The target was a PaaI family thioesterase from Sandarakinorhabdus sp. Its site combined a long N-terminal loop with a largely nonpolar patch formed by strand, helix and loop residues.

Target sequence: MNQPDIPDGFSPHLRSSPVTDAWAPIFARITPTAFILGLHVATCHCNGRGLLHGGVIAALADNAMGLSAALHASPPASPVTTSLSIDYFGKAALGAWLTFETDHVSIHGHTVVTHAMVLADGVAVARASAGFRLPKA

The starting design was an 87-residue minibinder that met this site with two helices.

Starting binder sequence: SEEEDEKYLKEIEKILEEMEDLIRELSKDEKNFAASFRMQIIFSEAFNVVIESDLSPKEKLKAVKKAKKEVEKIFEEAKEKEAAEEQ

In silico complex, binder last:
């Protein structure tokens, strides 16, 4: 069992995406309402000063919120991002446990609105919002 | 015994790896989004039973075997759909 120091409820995230594959390993905590992504900040996520890159936060937040939107579709469906907004207000350093925690999903026909908090070692560092379009059934 | 428990734990790890391989394979094509998504939910639940529950290794193995059967069923259904579409 190759389970390093990750919080309870997380398991390997197995879905592949060309954009995020370079940032593996990624972990998932799947609840009835949210698909939460987590990872340990490594050099591949950071700028030259060892600080977590805002673009990495944006890409992973989009991915986590999209998977959370898919969780609320019946059947699960791959959403398309129509908007993404990130408010950055904290920093995360190398080795921090970083999570993308969806805390709101509302569905309005084929439109989904989501919000997530980005936490580093349990401390909020960014707030994300996204709109998605679900494909027709 | 410790020897029996070790055998159960090794089999659990093998089955978890087999499920991971199936999920990664199916997820390579976005047409399988729903199938691979459902498979990952099943895997995550089984993984958490192994790591977090107070069940015995034998009971954990039973749970993981049940999860594998569910994952395999979804995988086979997806592969049959792919084969039918190619004809």
């Amino acid at each position: 069992m190759n389970q390093p120091d990750i919080p309870d409820g997380f398991s390997p995230h197995l879905r592949s995406s060309p954009v995020t594959d370079a940032w593996a390993p990624i972990f998932a905590r799947i609840t009835p309402t949210a698909f939460i992504l987590g990872l340990h900040v490594a050099t591949c996520h950071c700028n030259g000063r060892g600080l977590l890159h805002g673009g990495v936060i944006a890409a992973l937040a989009d991915n986590a919120m999209g998977l959370s939107a898919a969780l609320h579709a019946s059947p699960p469906a791959s959403p398309v991002t129509t908007s993404l907004s990130i408010d950055y207000f904290g920093k995360a350093a190398l080795g921090a446990w970083l999570t993308f925690e969806t805390d709101h999903v509302s569905i309005h026909g084929h439109t989904v609105v989501t919000h997530a908090m980005v936490l580093a070692d349990g401390v909020a560092v960014a707030r994300a919002s996204a709109g998605f379009r679900l494909p027709k059934a | 015994s410790e020897e029996e428990d070790e055998k159960y734990l090794k089999e659990i790890e093998k089955i978890l790896e087999e499920m991971e391989d199936l999920i990664r394979e199916l997820s390579k094509d976005e047409k399988n989004f729903a199938a691979s998504f459902r498979m990952q939910i099943i895997f995550s639940e089984a993984f958490n039973v192994v790591i977090e529950s107070d069940l015995s290794p034998k009971e954990k193995l039973k749970a993981v075997k049940k999860a594998k059967k569910e994952v395999e069923k979804i995988f086979e259904e997806a592969k049959e759909k792919e084969a039918a579409e190619e004809q």

All structures and binding outcomes described here came from computation, not experiment. Each variant was made from the best design so far, called the incumbent.

Taken on its own, Glu20→Phe was predicted to disfavor binding. Both side chains, in the binder's first helix, lay against target Leu14, so the ring found no new partner. Binder Arg24 gained contacts, including a salt bridge to target Asp21, but binder Gln40 lost its hydrogen bond to the backbone of target Leu14.

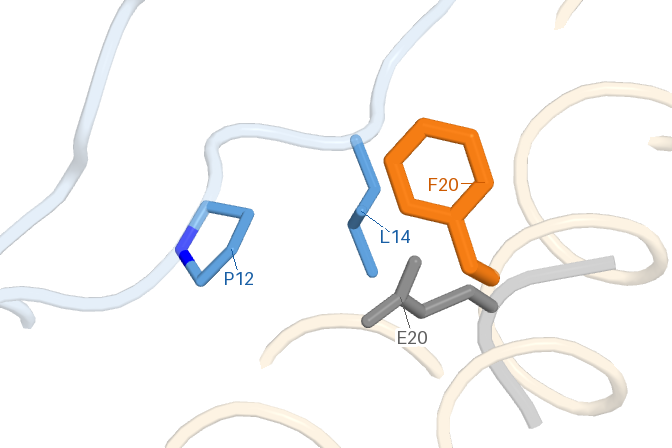
Glu20→Phe beside target Pro12 and Leu14, with the old side chain gray, the new one orange and target residues blue. In every panel, a dashed line is a polar contact in that particular model; some don't hold up in repeat predictions, and the text doesn't count them.

Glu30→Phe + Phe43→Glu rendered the modelled binder far less sticky. Binder loop position 30 gave up its salt bridge with target Arg15, while position 43, in the second helix, kept target Leu14 but lost Pro12. Breaking an ion pair and placing a charge against nonpolar side chains could each have been costly.

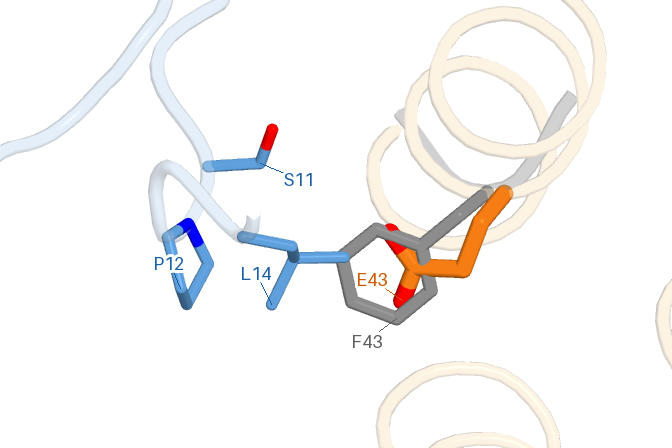
Phe43→Glu with target Ser11, Pro12 and Leu14.

Under Phe47→Ile, the predicted interaction was strongly disfavored. From the second helix, phenylalanine had spanned target Met1, Gln3, Ser11 and Pro12, whereas isoleucine reached only Ser11. Hydrophobicity alone seemed insufficient, probably because this extended loop needed a broad ring to cover it.

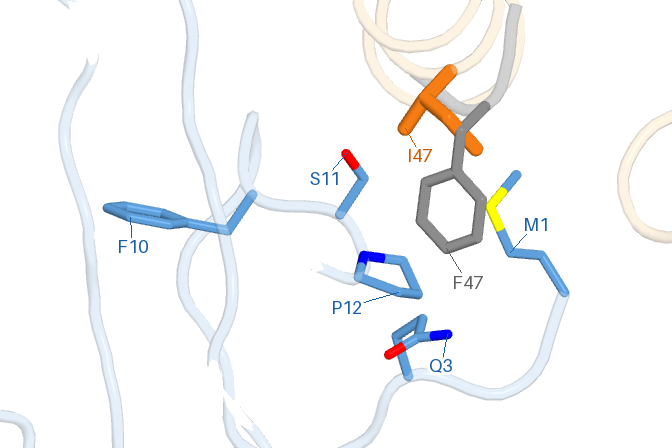
Phe47→Ile with target Met1, Gln3, Phe10, Ser11 and Pro12.

For Glu13→Ala, the computed verdict was neutral. This first-helix glutamate had touched target Met1 and hydrogen-bonded to its backbone. Alanine did neither, suggesting that these contacts with the chain's end were worth little. As with any tie, the incumbent stayed.

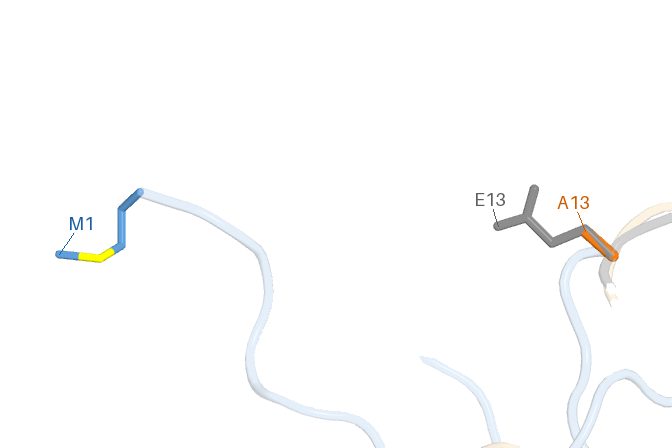
Glu13→Ala with target Met1.

The Glu13→Asp + Phe43→Met variant was predicted to bind far less tightly than the incumbent. Aspartate still touched target Met1 without the hydrogen bond, methionine lost target Pro12, and binder Gln40 let go of target Leu14. Since position 13 had tolerated alanine, losing the ring at 43 was the likelier cause, although that edit was not isolated.

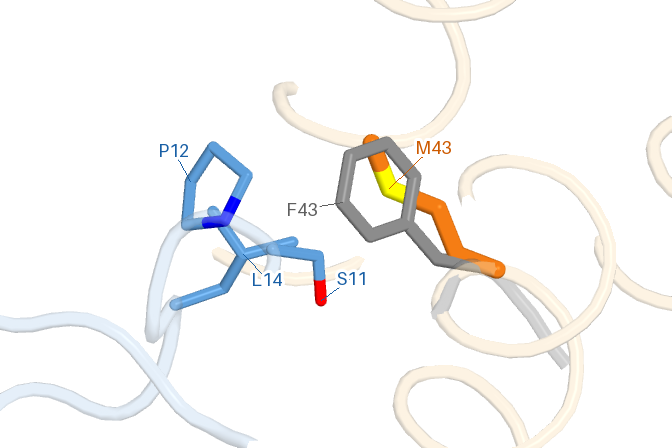
Phe43→Met with target Ser11, Pro12 and Leu14.

With Glu52→Gln, the modelled grip was no tighter or looser than before. The amide removed a negative charge on the second helix near target Asp8, but the hydrogen bond to the backbone of target Gly9 also disappeared. The two effects may have cancelled.

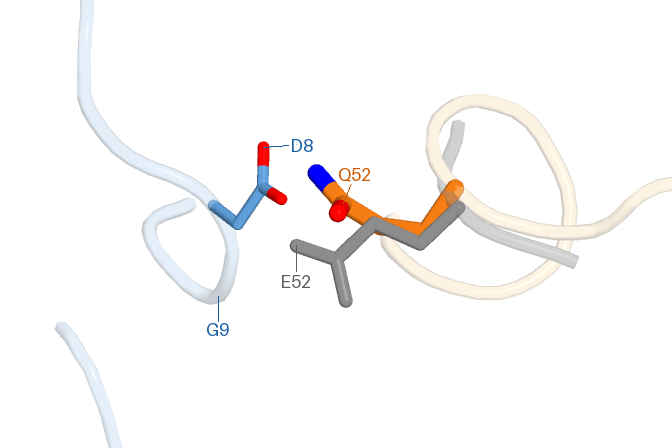
Glu52→Gln with target Asp8 and Gly9.

By itself, Leu16→Ala appeared binding-neutral in the prediction. Even alanine reached target Met1 from this first-helix position, so leucine's extra bulk seemed dispensable.

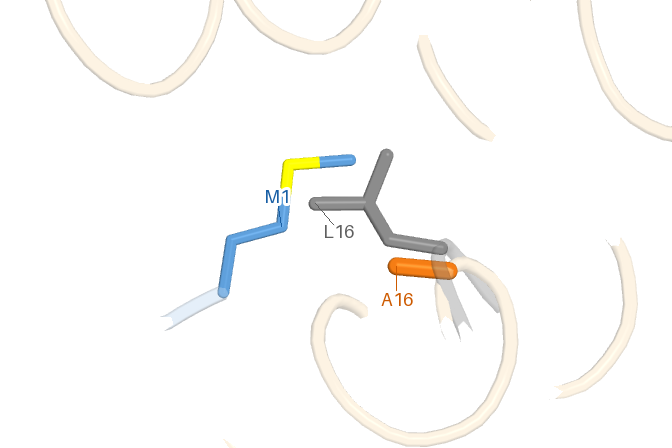
Leu16→Ala with target Met1.

Leu16→Phe + Glu52→Pro made the binder less sticky in the model. Phenylalanine failed to settle against target Met1, and proline abandoned target Asp8 and Gly9. Proline lacks a backbone amide hydrogen and may also have disturbed the helix, but the two edits' effects could not be separated.

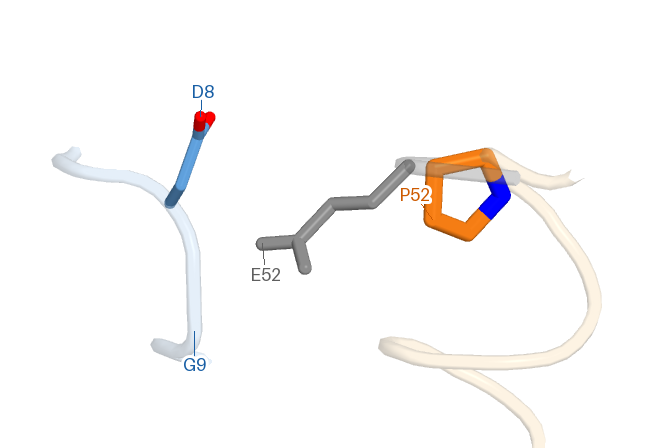
Glu52→Pro with target Asp8 and Gly9.

With Ser44→Phe + Glu52→Arg, interaction was computed to be heavily disfavored. Arginine made hydrogen bonds to the target backbone at Pro7 and Phe10. However, second-helix position 44 traded its hydrogen bond with target Ser11 for contact with Arg29 and Ile30, and binder Gln40 and Asn48 each lost a bond to the target backbone. The bulky ring may have pushed the helix off the loop.

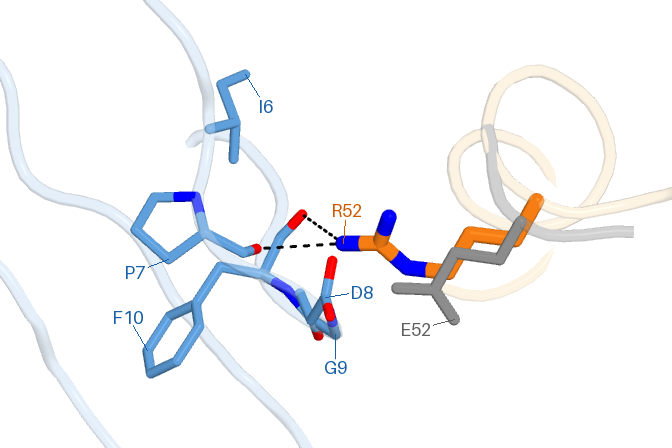
Glu52→Arg with the target loop from Ile6 to Phe10.

For Phe33→Trp + Ser36→Gln, the predicted verdict was neutral. Early in the second helix, tryptophan covered much the same patch as phenylalanine, losing target Leu67 and Pro76 but adding Pro79. Glutamine preserved serine's hydrogen bond to target Arg15. Each replacement apparently did its predecessor's job.

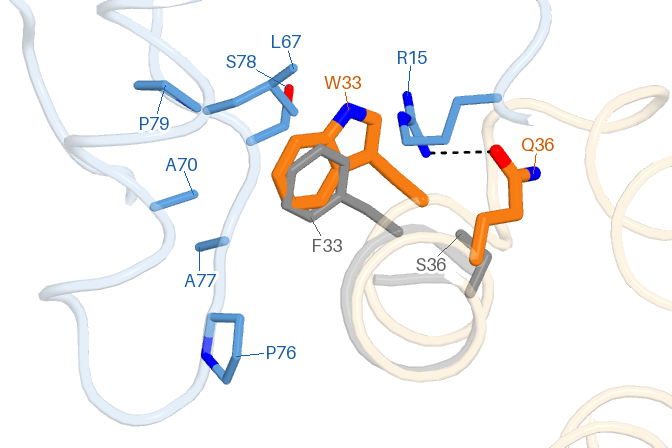
Phe33→Trp + Ser36→Gln with target Arg15, Leu67, Ala70 and Pro76 through Pro79.

The Ser27→Leu + Ala34→Leu variant was expected to bind less tightly than the incumbent. First-helix position 27 went from grazing the target to resting on its Arg15, and position 34 added target Pro75 to Pro76. Yet binder Phe37 lost target Leu67 and binder Gln40 lost target Leu14, suggesting that the added bulk displaced existing contacts.

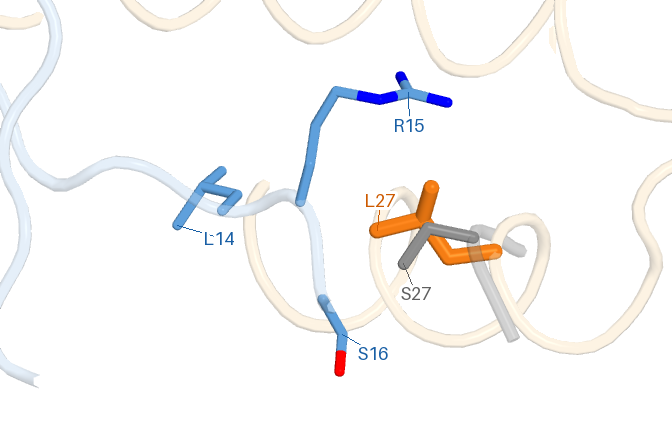
Ser27→Leu with target Leu14, Arg15 and Ser16.

The Phe33→Val variant's predicted grip was looser than before. The ring had touched target Arg15, Leu67, Ala70 and Pro76 through Ser78, while valine retained only Ala77. It was probably too short to bridge these separate segments of the target.

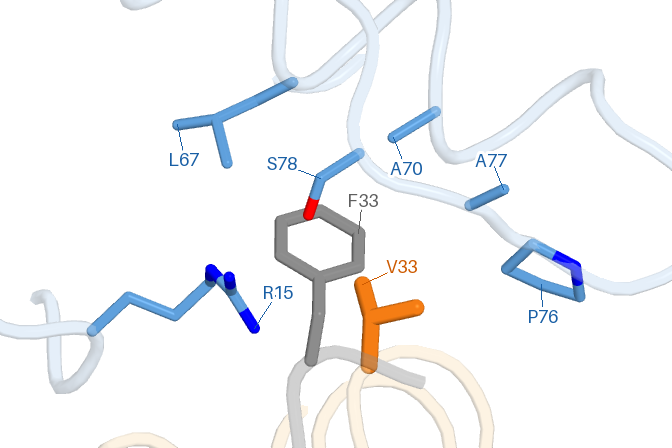
Phe33→Val with target Arg15, Leu67, Ala70 and Pro76 through Ser78.

Taken together, Ser44→Val + Glu52→Pro appeared to disfavor modelled binding sharply. Valine met target Ile30 but had no hydroxyl to offer Ser11, and proline again made no lasting contact. Both replacements of binder Ser44 had now accompanied large losses, hinting that a small polar residue belonged there, though neither was tested alone.

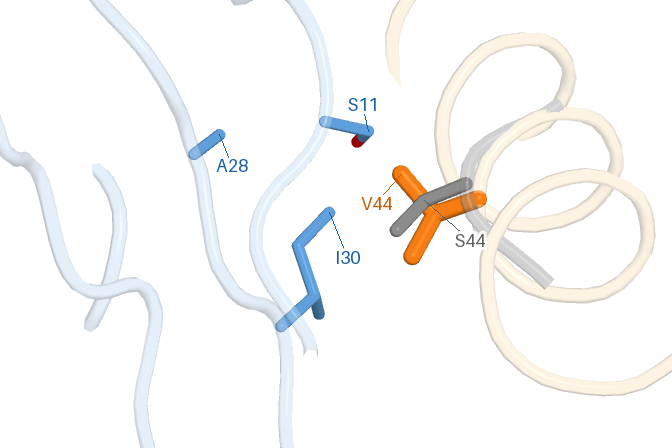
Ser44→Val with target Ser11, Ala28 and Ile30.

Phe47→Tyr + Glu52→Phe rendered the binder stickier in the prediction. Tyrosine kept a ring on target Ser11 and Pro12, though it left Met1 and Gln3. Phenylalanine lay along target Pro7, Asp8 and Gly9, and binder Ile51 gained target Pro4. Because removing the charge at 52 had earlier been neutral, the new packing plausibly mattered, but the credit belonged to the pair. This variant replaced the starting design as the incumbent.

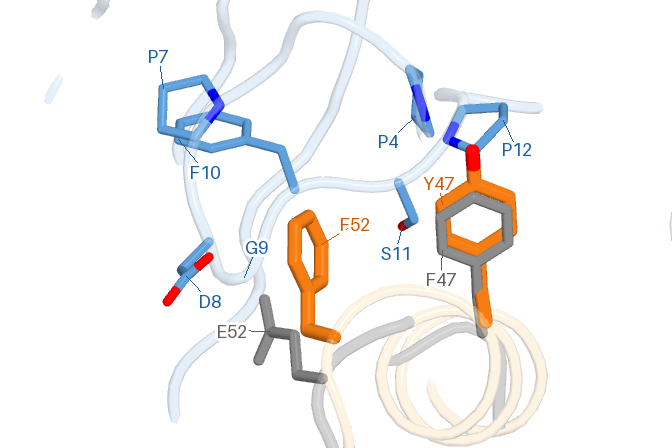
Phe47→Tyr + Glu52→Phe with target Pro4 and Pro7 through Pro12.

Under Glu20→Met, the computed interaction was essentially unaffected. Methionine kept target Leu14 and added Pro12, while binder Gln40 stopped leaning on target Leu14, perhaps an even exchange.

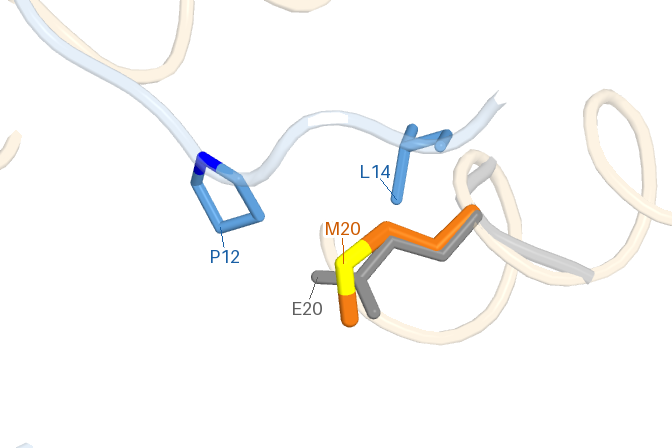
Glu20→Met with target Pro12 and Leu14.

For Arg24→Ala + Ile41→Phe, the modelled verdict was unfavorable. The first-helix arginine had only brushed target Leu14, and alanine made no stable contact. On the second helix, phenylalanine met target Ile30 just as isoleucine had. Its size may have unsettled its neighbors, since binder Phe37 lost target Leu67 and binder Gln40 lost its bond to the backbone of target Arg15.

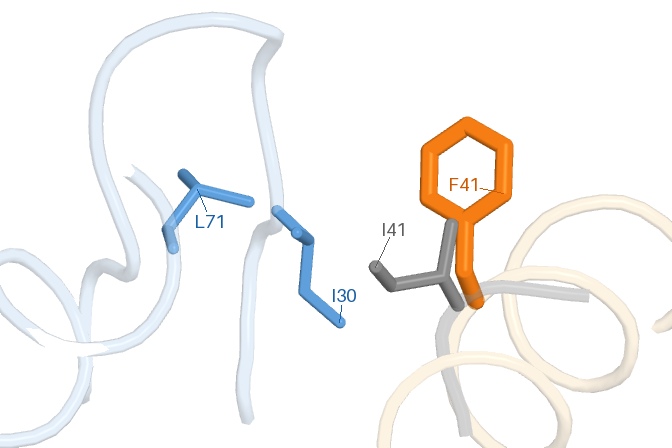
Ile41→Phe with target Ile30 and Leu71.

The Ile23→Leu + Phe33→Asp variant was predicted to bind less tightly than the incumbent. Leucine preserved the first helix's contact with target Leu14. Aspartate formed a salt bridge with target Arg15 and a hydrogen bond to Ser78, but left Ala70, Pro76 and Ala77. The new polar bonds apparently did not repay the lost nonpolar cover.

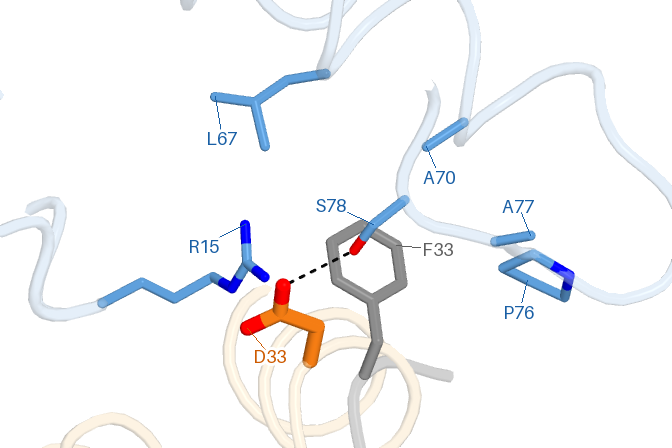
Phe33→Asp with target Arg15, Leu67, Ala70 and Pro76 through Ser78.

With Ile51→Tyr, the computed grip was tighter than before. Isoleucine had touched target Met1, Gln3 and Pro4 from the second helix. Tyrosine kept Met1 and Pro4, and its backbone hydrogen-bonded to Gln3. Binder Leu9 and Ile12 also closed on target Met1, so better enclosure of the target's N-terminus may have outweighed the contacts that binder Gln40 lost. This variant became the incumbent.

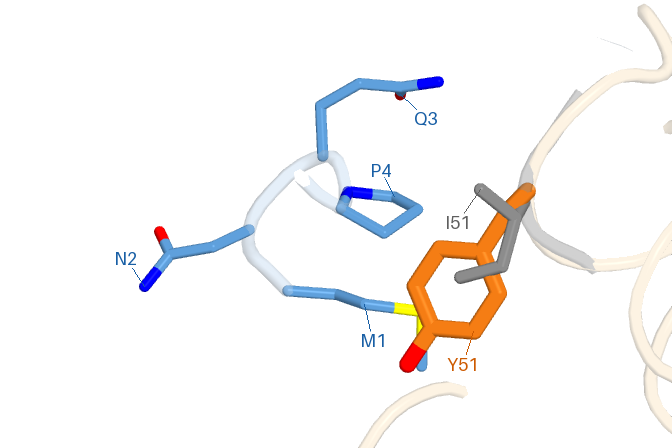
Ile51→Tyr with target Met1, Asn2, Gln3 and Pro4.

As a pair, Leu9→His + Lys28→Leu appeared binding-neutral in the model. Histidine kept leucine's contact with target Met1 and added a hydrogen bond to its backbone. At the far end of the first helix, position 28 went from no stable contact to skimming target Ser16. A hydrogen bond to the target's first residue again seemed to count for little, and neither edit was kept.

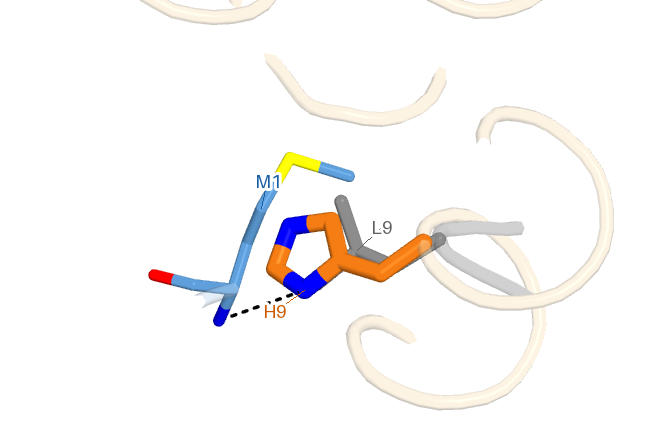
Leu9→His with target Met1.

The best design overall therefore carried Phe47→Tyr + Ile51→Tyr + Glu52→Phe. It was predicted to bind far better than the starting design, and its interface was modelled with confidence.

Final binder sequence: SEEEDEKYLKEIEKILEEMEDLIRELSKDEKNFAASFRMQIIFSEAYNVVYFSDLSPKEKLKAVKKAKKEVEKIFEEAKEKEAAEEQ

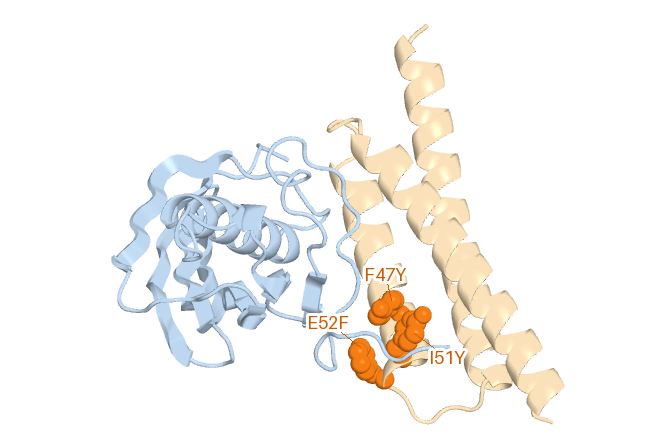
The final complex, with the target pale blue, the binder pale orange and the side chains from Phe47→Tyr + Ile51→Tyr + Glu52→Phe as orange spheres.

The predictions favored a binder whose second helix presented a row of aromatic side chains. Binder Phe33 and the unedited Phe37 covered the patch around target Ala70 and Pro76, with tryptophan tolerated at 33 alongside glutamine at 36. Rings at binder positions 43 and 47 covered the target loop around Pro12, and rings at 51 and 52 extended that cover toward the N-terminus. The first helix supported the interface at target Met1 and Leu14, and accepted alanine at either 13 or 16.

Between the rings, the favored designs kept polar side chains: binder Ser36 bonded to target Arg15, binder Ser44 to target Ser11, and binder Gln40 and Asn48 to the loop's backbone. The bond from binder Gln40 to target Leu14 vanished in most of the weaker variants, making it a useful sign of fit, though not a proven cause. The predictions argued against non-aromatic replacements at binder positions 33, 43 and 47, and against phenylalanine at 20. On the less certain evidence of paired edits, they also discouraged proline at 52 and larger nonpolar side chains at 27, 34, 41 and especially 44.